# Reading a nanobody interface with HPr

A glutamate on a β strand of HPr sits at the center of this binding site, where a nanobody loop gathers around it. The target, phosphocarrier protein HPr from Bacillota, relays phosphoryl groups during bacterial sugar uptake. Every verdict on binding here comes from a computed rating of the interface, and the structures are likewise predicted, not measured.

Target sequence: MKRYDFTITSDRGLHAQPVATLASIACKSASCVTLEYDGGEIDVSNAIRLMSACISYNDKVSLIVSGSDEDETMEKLKEIVTSQLL

Starting nanobody: AVQLQASGGGFVQPGGSLRLSCAASGFSISDYTMGWFRQAPGKEREFVSWISIHGYITYYEDSVKGRFTISRDNSKNTVYLQMNSLRAEDTATYYCAALRGTDDVDDPGGYAYWGQGTQVTVSS

The predicted pose of the binder on its target:
Amino acid sequence: MKRYDFTITSDRGLHAQPVATLASIACKSASCVTLEYDGGEIDVSNAIRLMSACISYNDKVSLIVSGSDEDETMEKLKEIVTSQLL
Amino acid sequence: AVQLQASGGGFVQPGGSLRLSCAASGFSISDYTMGWFRQAPGKEREFVSWISIHGYITYYEDSVKGRFTISRDNSKNTVYLQMNSLRAEDTATYYCAALRGTDDVDDPGGYAYWGQGTQVTVSS
């Protein structure tokens, strides 16, 4: 199980472009990908739920990945986080 | 100074229960995933449990799953470990720790701040 905690520092927050990319990575993986935020937890493969959570600038979140390809999946997710959300 | 103070350990018979507390000072646990580790004499420190920043997600090492419950109260800056159905193999010094932005939640090397331990002894 892999976990990555970060704070959203992009002023656009978790908007449509990064949501679509994160969901695509999660859907193609052999892992369960969960995001925790102050309102609960969301399966990242569910792009609609992730969009509707309205995760914003300065929100503290965690990505949790568990599965047979968890290391590879987490590295892909972290690349999107660092390029688009930080 | 940053401190984590673990307490609530003691001597207990097999099948008994203990509740450990870990009070933080000098920083807010609301920014951290928090974990419990334990170390028996002559052994490596081993992972027990962790709880996510917001407390919605918890994880347990297989040997304690179903017997131990981690919780947090950010308003009291404190993490708890409820230990039920204790066994002799649970005898160890228990440590709490704060994790900072790492992938490996079961690796002691990924934890930034460590508390003083509290001794738990389970003996018939």

Residues are numbered sequentially along each chain, not by an antibody scheme. Target residues carry the label HPr, and all others belong to the nanobody. At the start, CDR2 surrounds the glutamate, HPr Glu36. CDR3 lies along HPr Lys2 and Arg3, while CDR1 reaches HPr Arg3, Asp5 and Lys60. Each mutant is made from the running best and compared with it.

## The CDR2 and CDR3 loops

Problem: What follows from changing Tyr56 to Ala in CDR2?

Solution: The mutant is inferior by the score, so the start remains the running best. Tyr56 lies against HPr Glu36 and the HPr Asp38 to Gly40 loop, and hydrogen bonds to that loop's backbone. The mutant cannot be placed reliably, but a methyl group is probably too small to cover this surface.

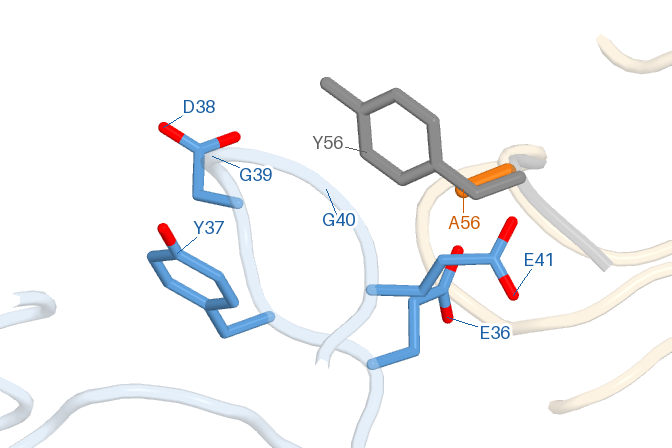
Tyr56 to Ala beside HPr Glu36 to Glu41, with the old side chain gray, the new one orange and target residues blue. Throughout, dashed lines are the polar contacts of just the one model drawn; the text goes by what most predictions agree on, which may be fewer bonds.

Problem: How does Arg100 to Gln with Thr102 to Asn, both in CDR3, compare?

Solution: This is a predicted gain, and both substitutions are carried forward. Thr102 only grazes HPr Arg3 and Tyr4, whereas Asn102 makes a backbone hydrogen bond to HPr Arg3. Neither residue at position 100 keeps a consistent contact. The pair is tested together, so neither substitution can claim the credit.

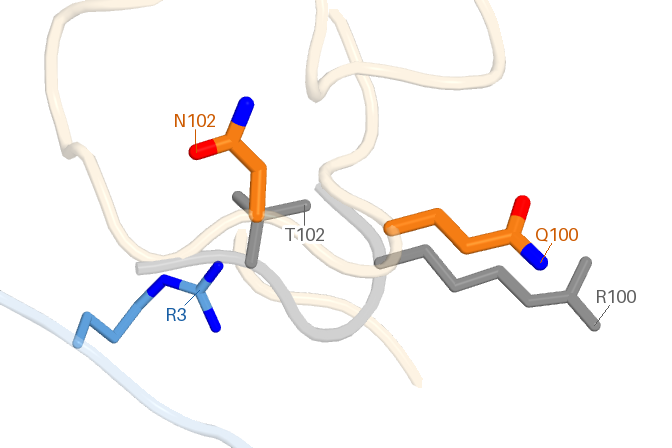
Thr102 to Asn and Arg100 to Gln, with HPr Arg3.

## Around HPr Glu36

Problem: What is the effect of Ser52 to Asn with Tyr56 to Gly in CDR2?

Solution: The pair is predicted to be severely damaging and is dropped. Ser52 hydrogen bonds to HPr Glu36, and the longer asparagine may not fit that geometry, while glycine removes the ring covering the target's loop. Both explanations are inferences, as no dependable binding mode emerges.

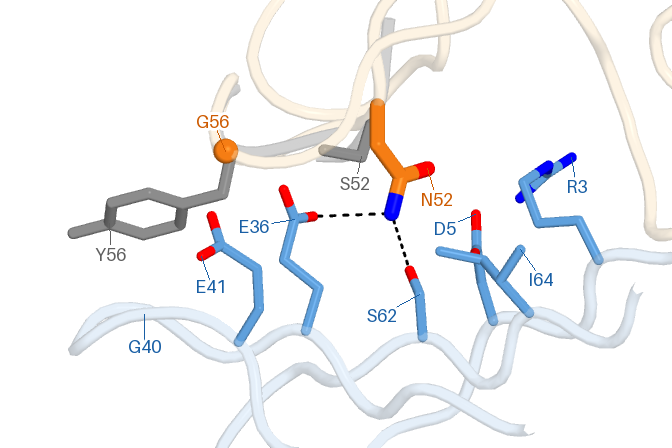
Tyr56 to Gly and Ser52 to Asn, with HPr residues including Glu36, Gly40 and Glu41.

Problem: How does His54 to Asn in CDR2 fare?

Solution: It gives a large predicted loss, and histidine stays. His54 rests against HPr Glu36, Tyr37 and Asp38 and hydrogen bonds to the backbone of HPr Lys60. The new contacts are uncertain. Since asparagine can also form hydrogen bonds, the ring's shape and reach probably matter.

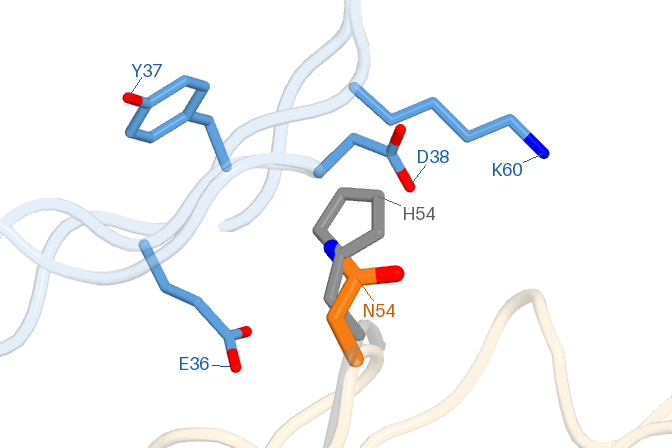
His54 to Asn among HPr Glu36, Tyr37, Asp38 and Lys60.

Problem: What happens with Ser30 to Leu in CDR1 and Tyr56 to Asp?

Solution: The mutant is far inferior by the score and is set aside. Ser30 only brushes HPr Lys60, so suspicion falls on position 56, where aspartate would replace a ring with a negative charge near HPr Glu36 and Asp38. With two substitutions and an unsettled pose, that remains a guess.

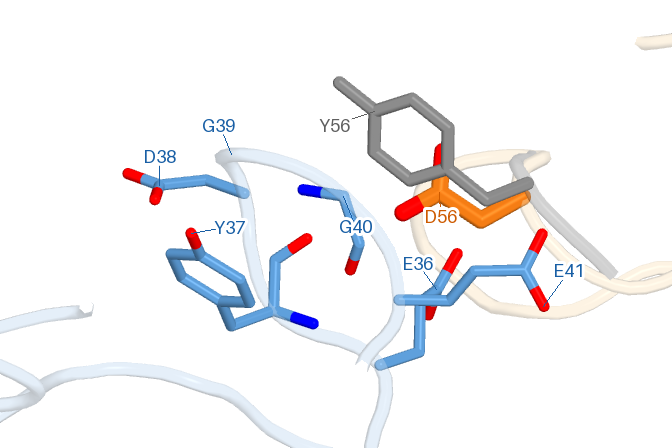
Tyr56 to Asp, laid onto the earlier design's pose beside HPr Glu36 to Glu41.

## HPr Arg3 and the surrounding surface

Problem: What does Leu99 to Trp in CDR3 do?

Solution: It is predicted to destabilize the complex, so leucine remains. Leu99 leans on HPr Arg3. Tryptophan often stacks well with arginine, but here it may lack room. The model offers no trustworthy placement to check this.

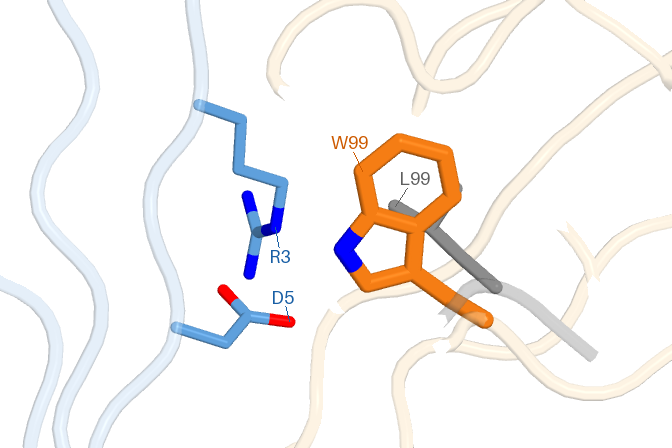
Leu99 to Trp near HPr Arg3 and Asp5.

Problem: Where does Leu99 to Ala with Asp103 to Tyr, both in CDR3, rank?

Solution: The predicted loss is large, and neither is kept. In the running best, Asp103 pairs its backbone with that of HPr Arg3 and forms a salt bridge with HPr Lys78. Tyrosine removes the charge, and alanine offers HPr Arg3 less surface. Either could contribute, and the mutant's contacts are unresolved.

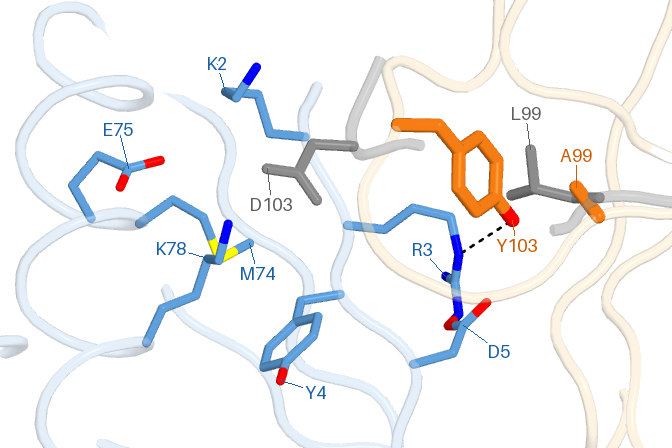
Asp103 to Tyr and Leu99 to Ala, with HPr residues including Lys2, Arg3 and Lys78.

Problem: What if Tyr56 to Gly accompanies Asp103 to Tyr?

Solution: The combination is predicted to destabilize the complex greatly and is discarded. It removes both the ring beside HPr Gly39 and the carboxylate facing HPr Lys78, leaving no clear pose. Two separate patches may be weakened at once.

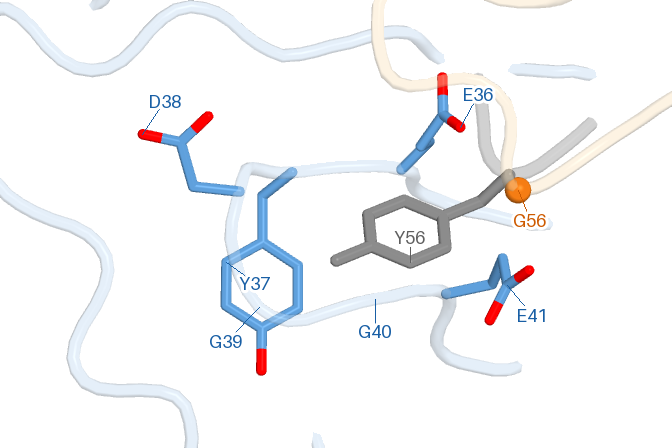
Tyr56 to Gly beside HPr Glu36 to Glu41.

Problem: How does Thr33 to Gln in CDR1 behave alongside Leu99 to Trp?

Solution: It is far inferior by the score, and the running best stands. Thr33 hydrogen bonds to HPr Asp5 and, like Leu99, touches HPr Arg3. Tryptophan alone gives a milder predicted loss, so glutamine appears to add harm. Crowding is plausible, though the new geometry is unknown.

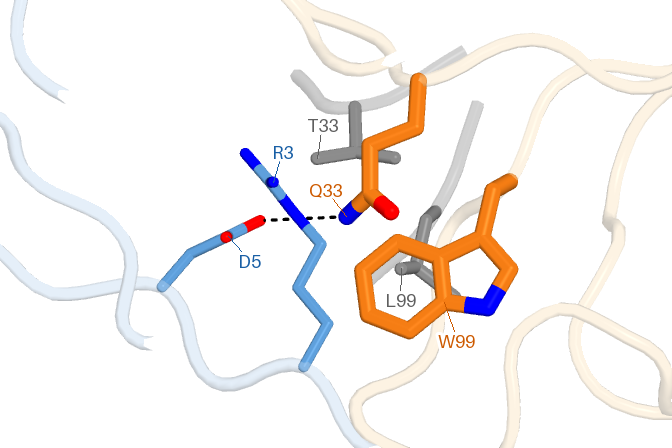
Thr33 to Gln and Leu99 to Trp near HPr Arg3 and Asp5.

Problem: What comes of Leu99 to Tyr?

Solution: Tyrosine is predicted to be highly damaging and is not adopted. Leucine's contact with HPr Arg3 gives way to an uncertain arrangement. A rigid ring may fit poorly, but size alone cannot explain the result, because the larger tryptophan costs less.

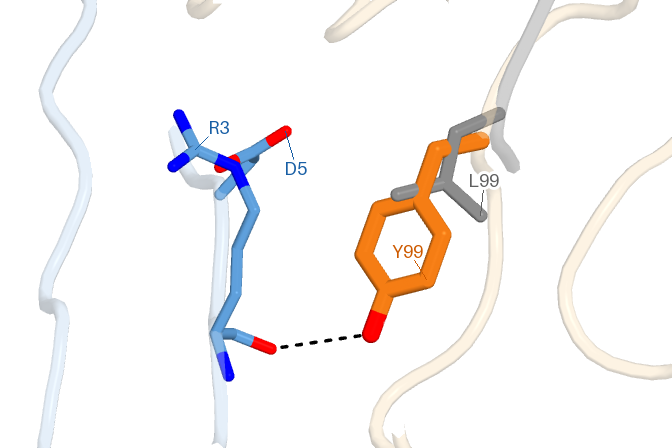
Leu99 to Tyr near HPr Arg3 and Asp5.

Problem: And what of Leu99 to Glu?

Solution: A predicted loss follows, so leucine is retained. Glutamate could in principle pair with HPr Arg3, but no reliable model shows such a bridge. The position may prefer nonpolar contact to a charge that must shed water.

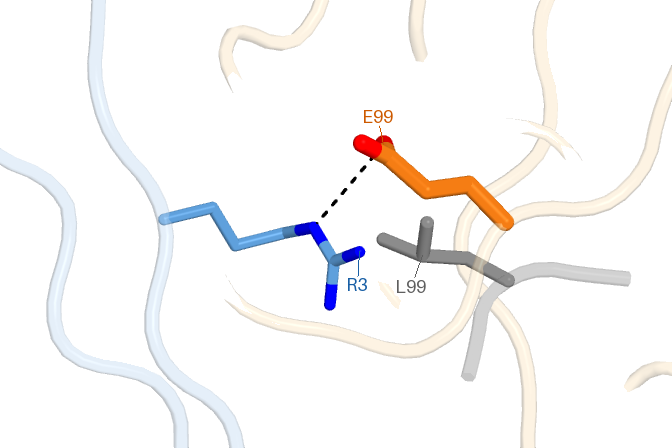
Leu99 to Glu beside HPr Arg3.

Problem: What results from Leu99 to Pro with Asp104 to Ser in CDR3?

Solution: The pair is predicted to stabilize the complex and becomes the running best. Pro99 still rests on HPr Arg3, and Ser104 replaces a salt bridge to HPr Lys2 with a hydrogen bond. Elsewhere, Thr33 gains a hydrogen bond to HPr Arg3 and Trp50 loses contact with HPr Met1. Compact, nonpolar proline may brace the loop, but its share cannot be separated from serine's.

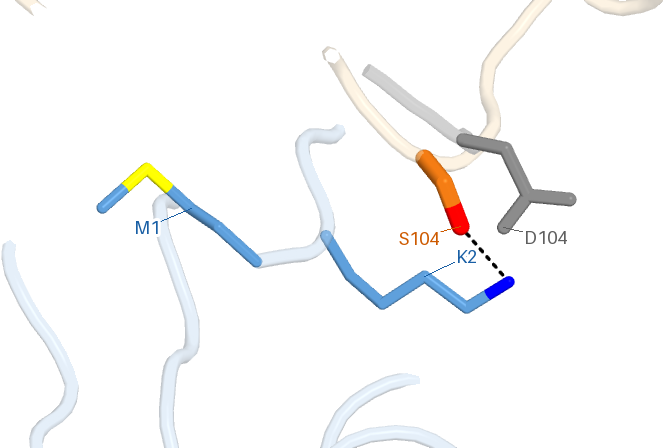
Asp104 to Ser beside HPr Met1 and Lys2.

## CDR2 across the target's strands

Problem: How does His54 to Ser compare?

Solution: Serine brings a large predicted loss and is left behind. It is probably too short to span from HPr Tyr37 and Asp38 to the HPr Lys60 backbone as histidine does. Its own placement is unclear, but the asparagine mutant also suggests that polarity alone is insufficient.

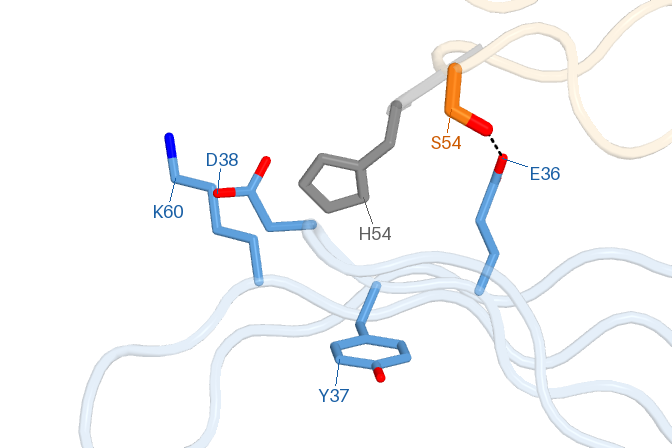
His54 to Ser among HPr Glu36, Tyr37, Asp38 and Lys60.

Problem: What is the effect of Ser30 to Asp in CDR1 with Ile53 to Pro in CDR2?

Solution: The mutant is far inferior by the score, and neither substitution survives. Ser30 has only a glancing contact with HPr Lys60, whereas Ile53 sits against HPr Asp5 and hydrogen bonds through its backbone to HPr Glu36. Proline lacks an amide hydrogen and may distort this turn, though no firm pose confirms it and aspartate may contribute.

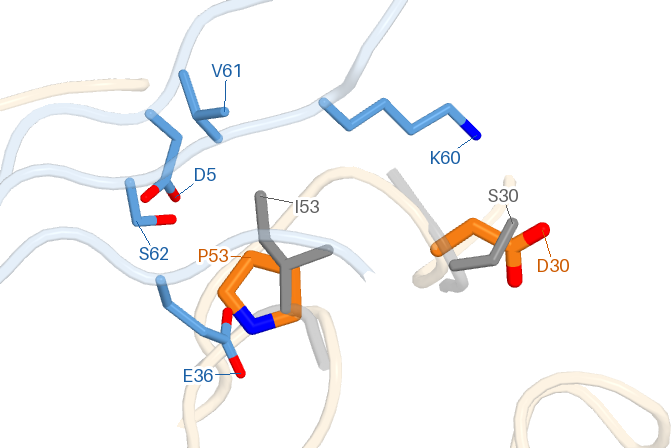
Ile53 to Pro and Ser30 to Asp, with HPr residues including Asp5, Glu36 and Lys60.

Problem: How does Ile57 to Phe in CDR2 fare?

Solution: It is predicted to be strongly destabilizing, so isoleucine stays. Ile57 nestles among HPr Thr34, Glu36, Glu41 and Ile64. Phenylalanine is also hydrophobic, yet the mutant finds no convincing fit, which suggests that the smaller, branched shape matters.

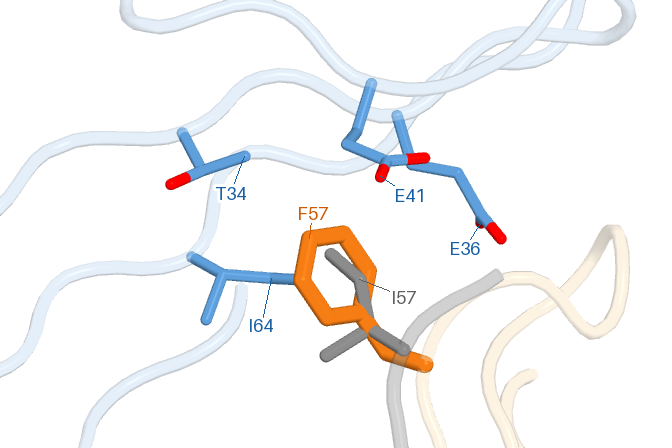
Ile57 to Phe among HPr Thr34, Glu36, Glu41 and Ile64.

## The target's first strand and neighboring helix

Problem: What does Asp103 to Tyr do on its own?

Solution: It is predicted to be very damaging, and aspartate is kept. Asp103 now forms its salt bridge with HPr Lys2 while still pairing with the HPr Arg3 backbone. Tyrosine's contacts are undetermined, but a bulky, neutral ring probably suits this positively charged patch less well.

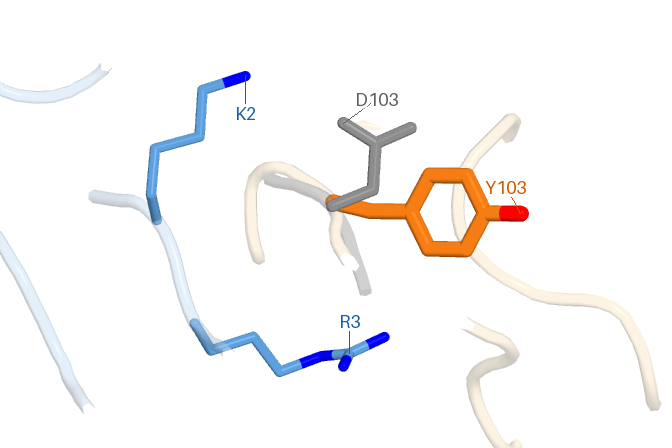
Asp103 to Tyr beside HPr Lys2 and Arg3.

Problem: What follows from Asn102 to Thr, which restores the starting residue?

Solution: The mutant is superior by the score and becomes the running best. Asn102 touches HPr Tyr4 and hydrogen bonds to the HPr Asp5 backbone. Thr102 lies against HPr Tyr4, Met74 and Lys78 and hydrogen bonds to that lysine. Its methyl and hydroxyl groups seem to suit this mixed surface, even though hydrogen bonds from Thr33 to HPr Arg3 and from Ser104 to HPr Lys2 disappear. The earlier predicted gain may therefore have come from Gln100, or the preference here may depend on the rest of the loop.

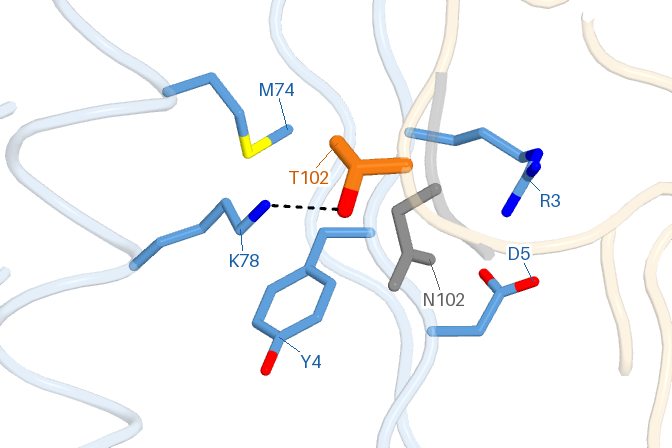
Asn102 to Thr, with HPr residues including Tyr4, Met74 and Lys78.

Problem: Where does Thr33 to Ala in CDR1 rank?

Solution: Alanine is predicted to be advantageous and is carried forward. Thr33 presses on HPr Arg3, while Ala33 merely skims HPr Asp5, so the contacts do not explain the result. Relief of crowding would fit both this mutant and the one carrying glutamine.

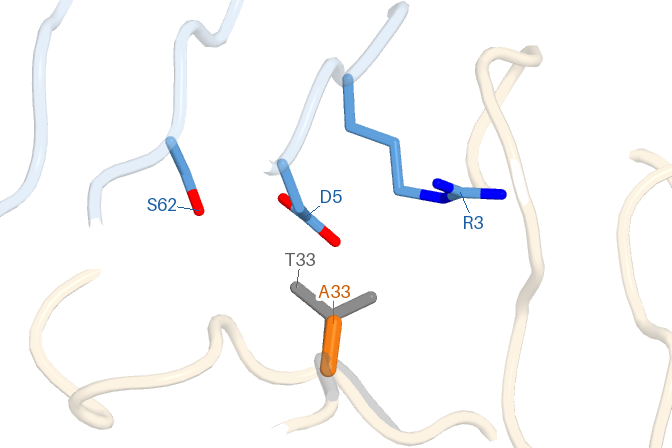
Thr33 to Ala near HPr Arg3, Asp5 and Ser62.

Problem: What happens with Trp50 to Val in CDR2 and Gly101 to Tyr in CDR3?

Solution: The pair produces a large predicted loss and is rejected. Trp50 covers HPr Arg3 and Ile64, and the Gly101 backbone hydrogen bonds to HPr Arg3. Valine may leave a gap and tyrosine may strain the loop, but the pose is indefinite and the two effects cannot be separated.

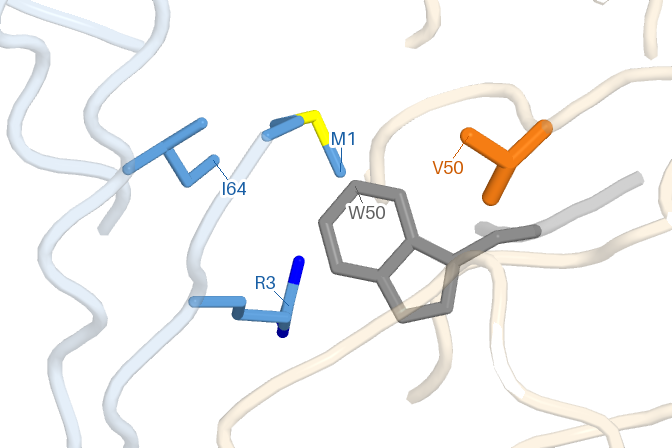
Trp50 to Val near HPr Met1, Arg3 and Ile64.

## The whole interface

The overall best design carries Thr33 to Ala, Leu99 to Pro, Arg100 to Gln and Asp104 to Ser. It is far superior to the start by the score, and its interface is predicted with moderate confidence.

Final sequence: AVQLQASGGGFVQPGGSLRLSCAASGFSISDYAMGWFRQAPGKEREFVSWISIHGYITYYEDSVKGRFTISRDNSKNTVYLQMNSLRAEDTATYYCAAPQGTDSVDDPGGYAYWGQGTQVTVSS

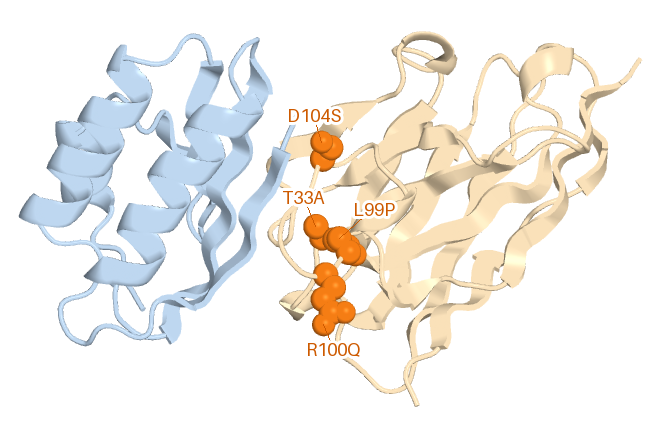
The final complex, with HPr pale blue, the nanobody pale orange and side chains that differ from the start as orange spheres.

The predictions favor a CDR2 that holds HPr Glu36 through Ser52 and the backbone of residues 53 to 56. They prefer the rings of His54 and Tyr56 against the adjoining target loop, and branched Ile57 against the strands. Around HPr Arg3, the favored design combines broad Trp50, compact Pro99 and Val105 with backbone hydrogen bonds from Gly101, Asp103 and Gly110. In this setting, the predictions also favor a small side chain at 33, threonine at 102 toward the target's helix, and aspartate over tyrosine at 103.

They argue against shrinking residue 54 or 56, placing an aromatic ring at 57, 99 or 103, and putting glutamate at 99. Proline at 53, valine at 50 and tyrosine at 101 also warrant caution, although each is tested only as part of a pair.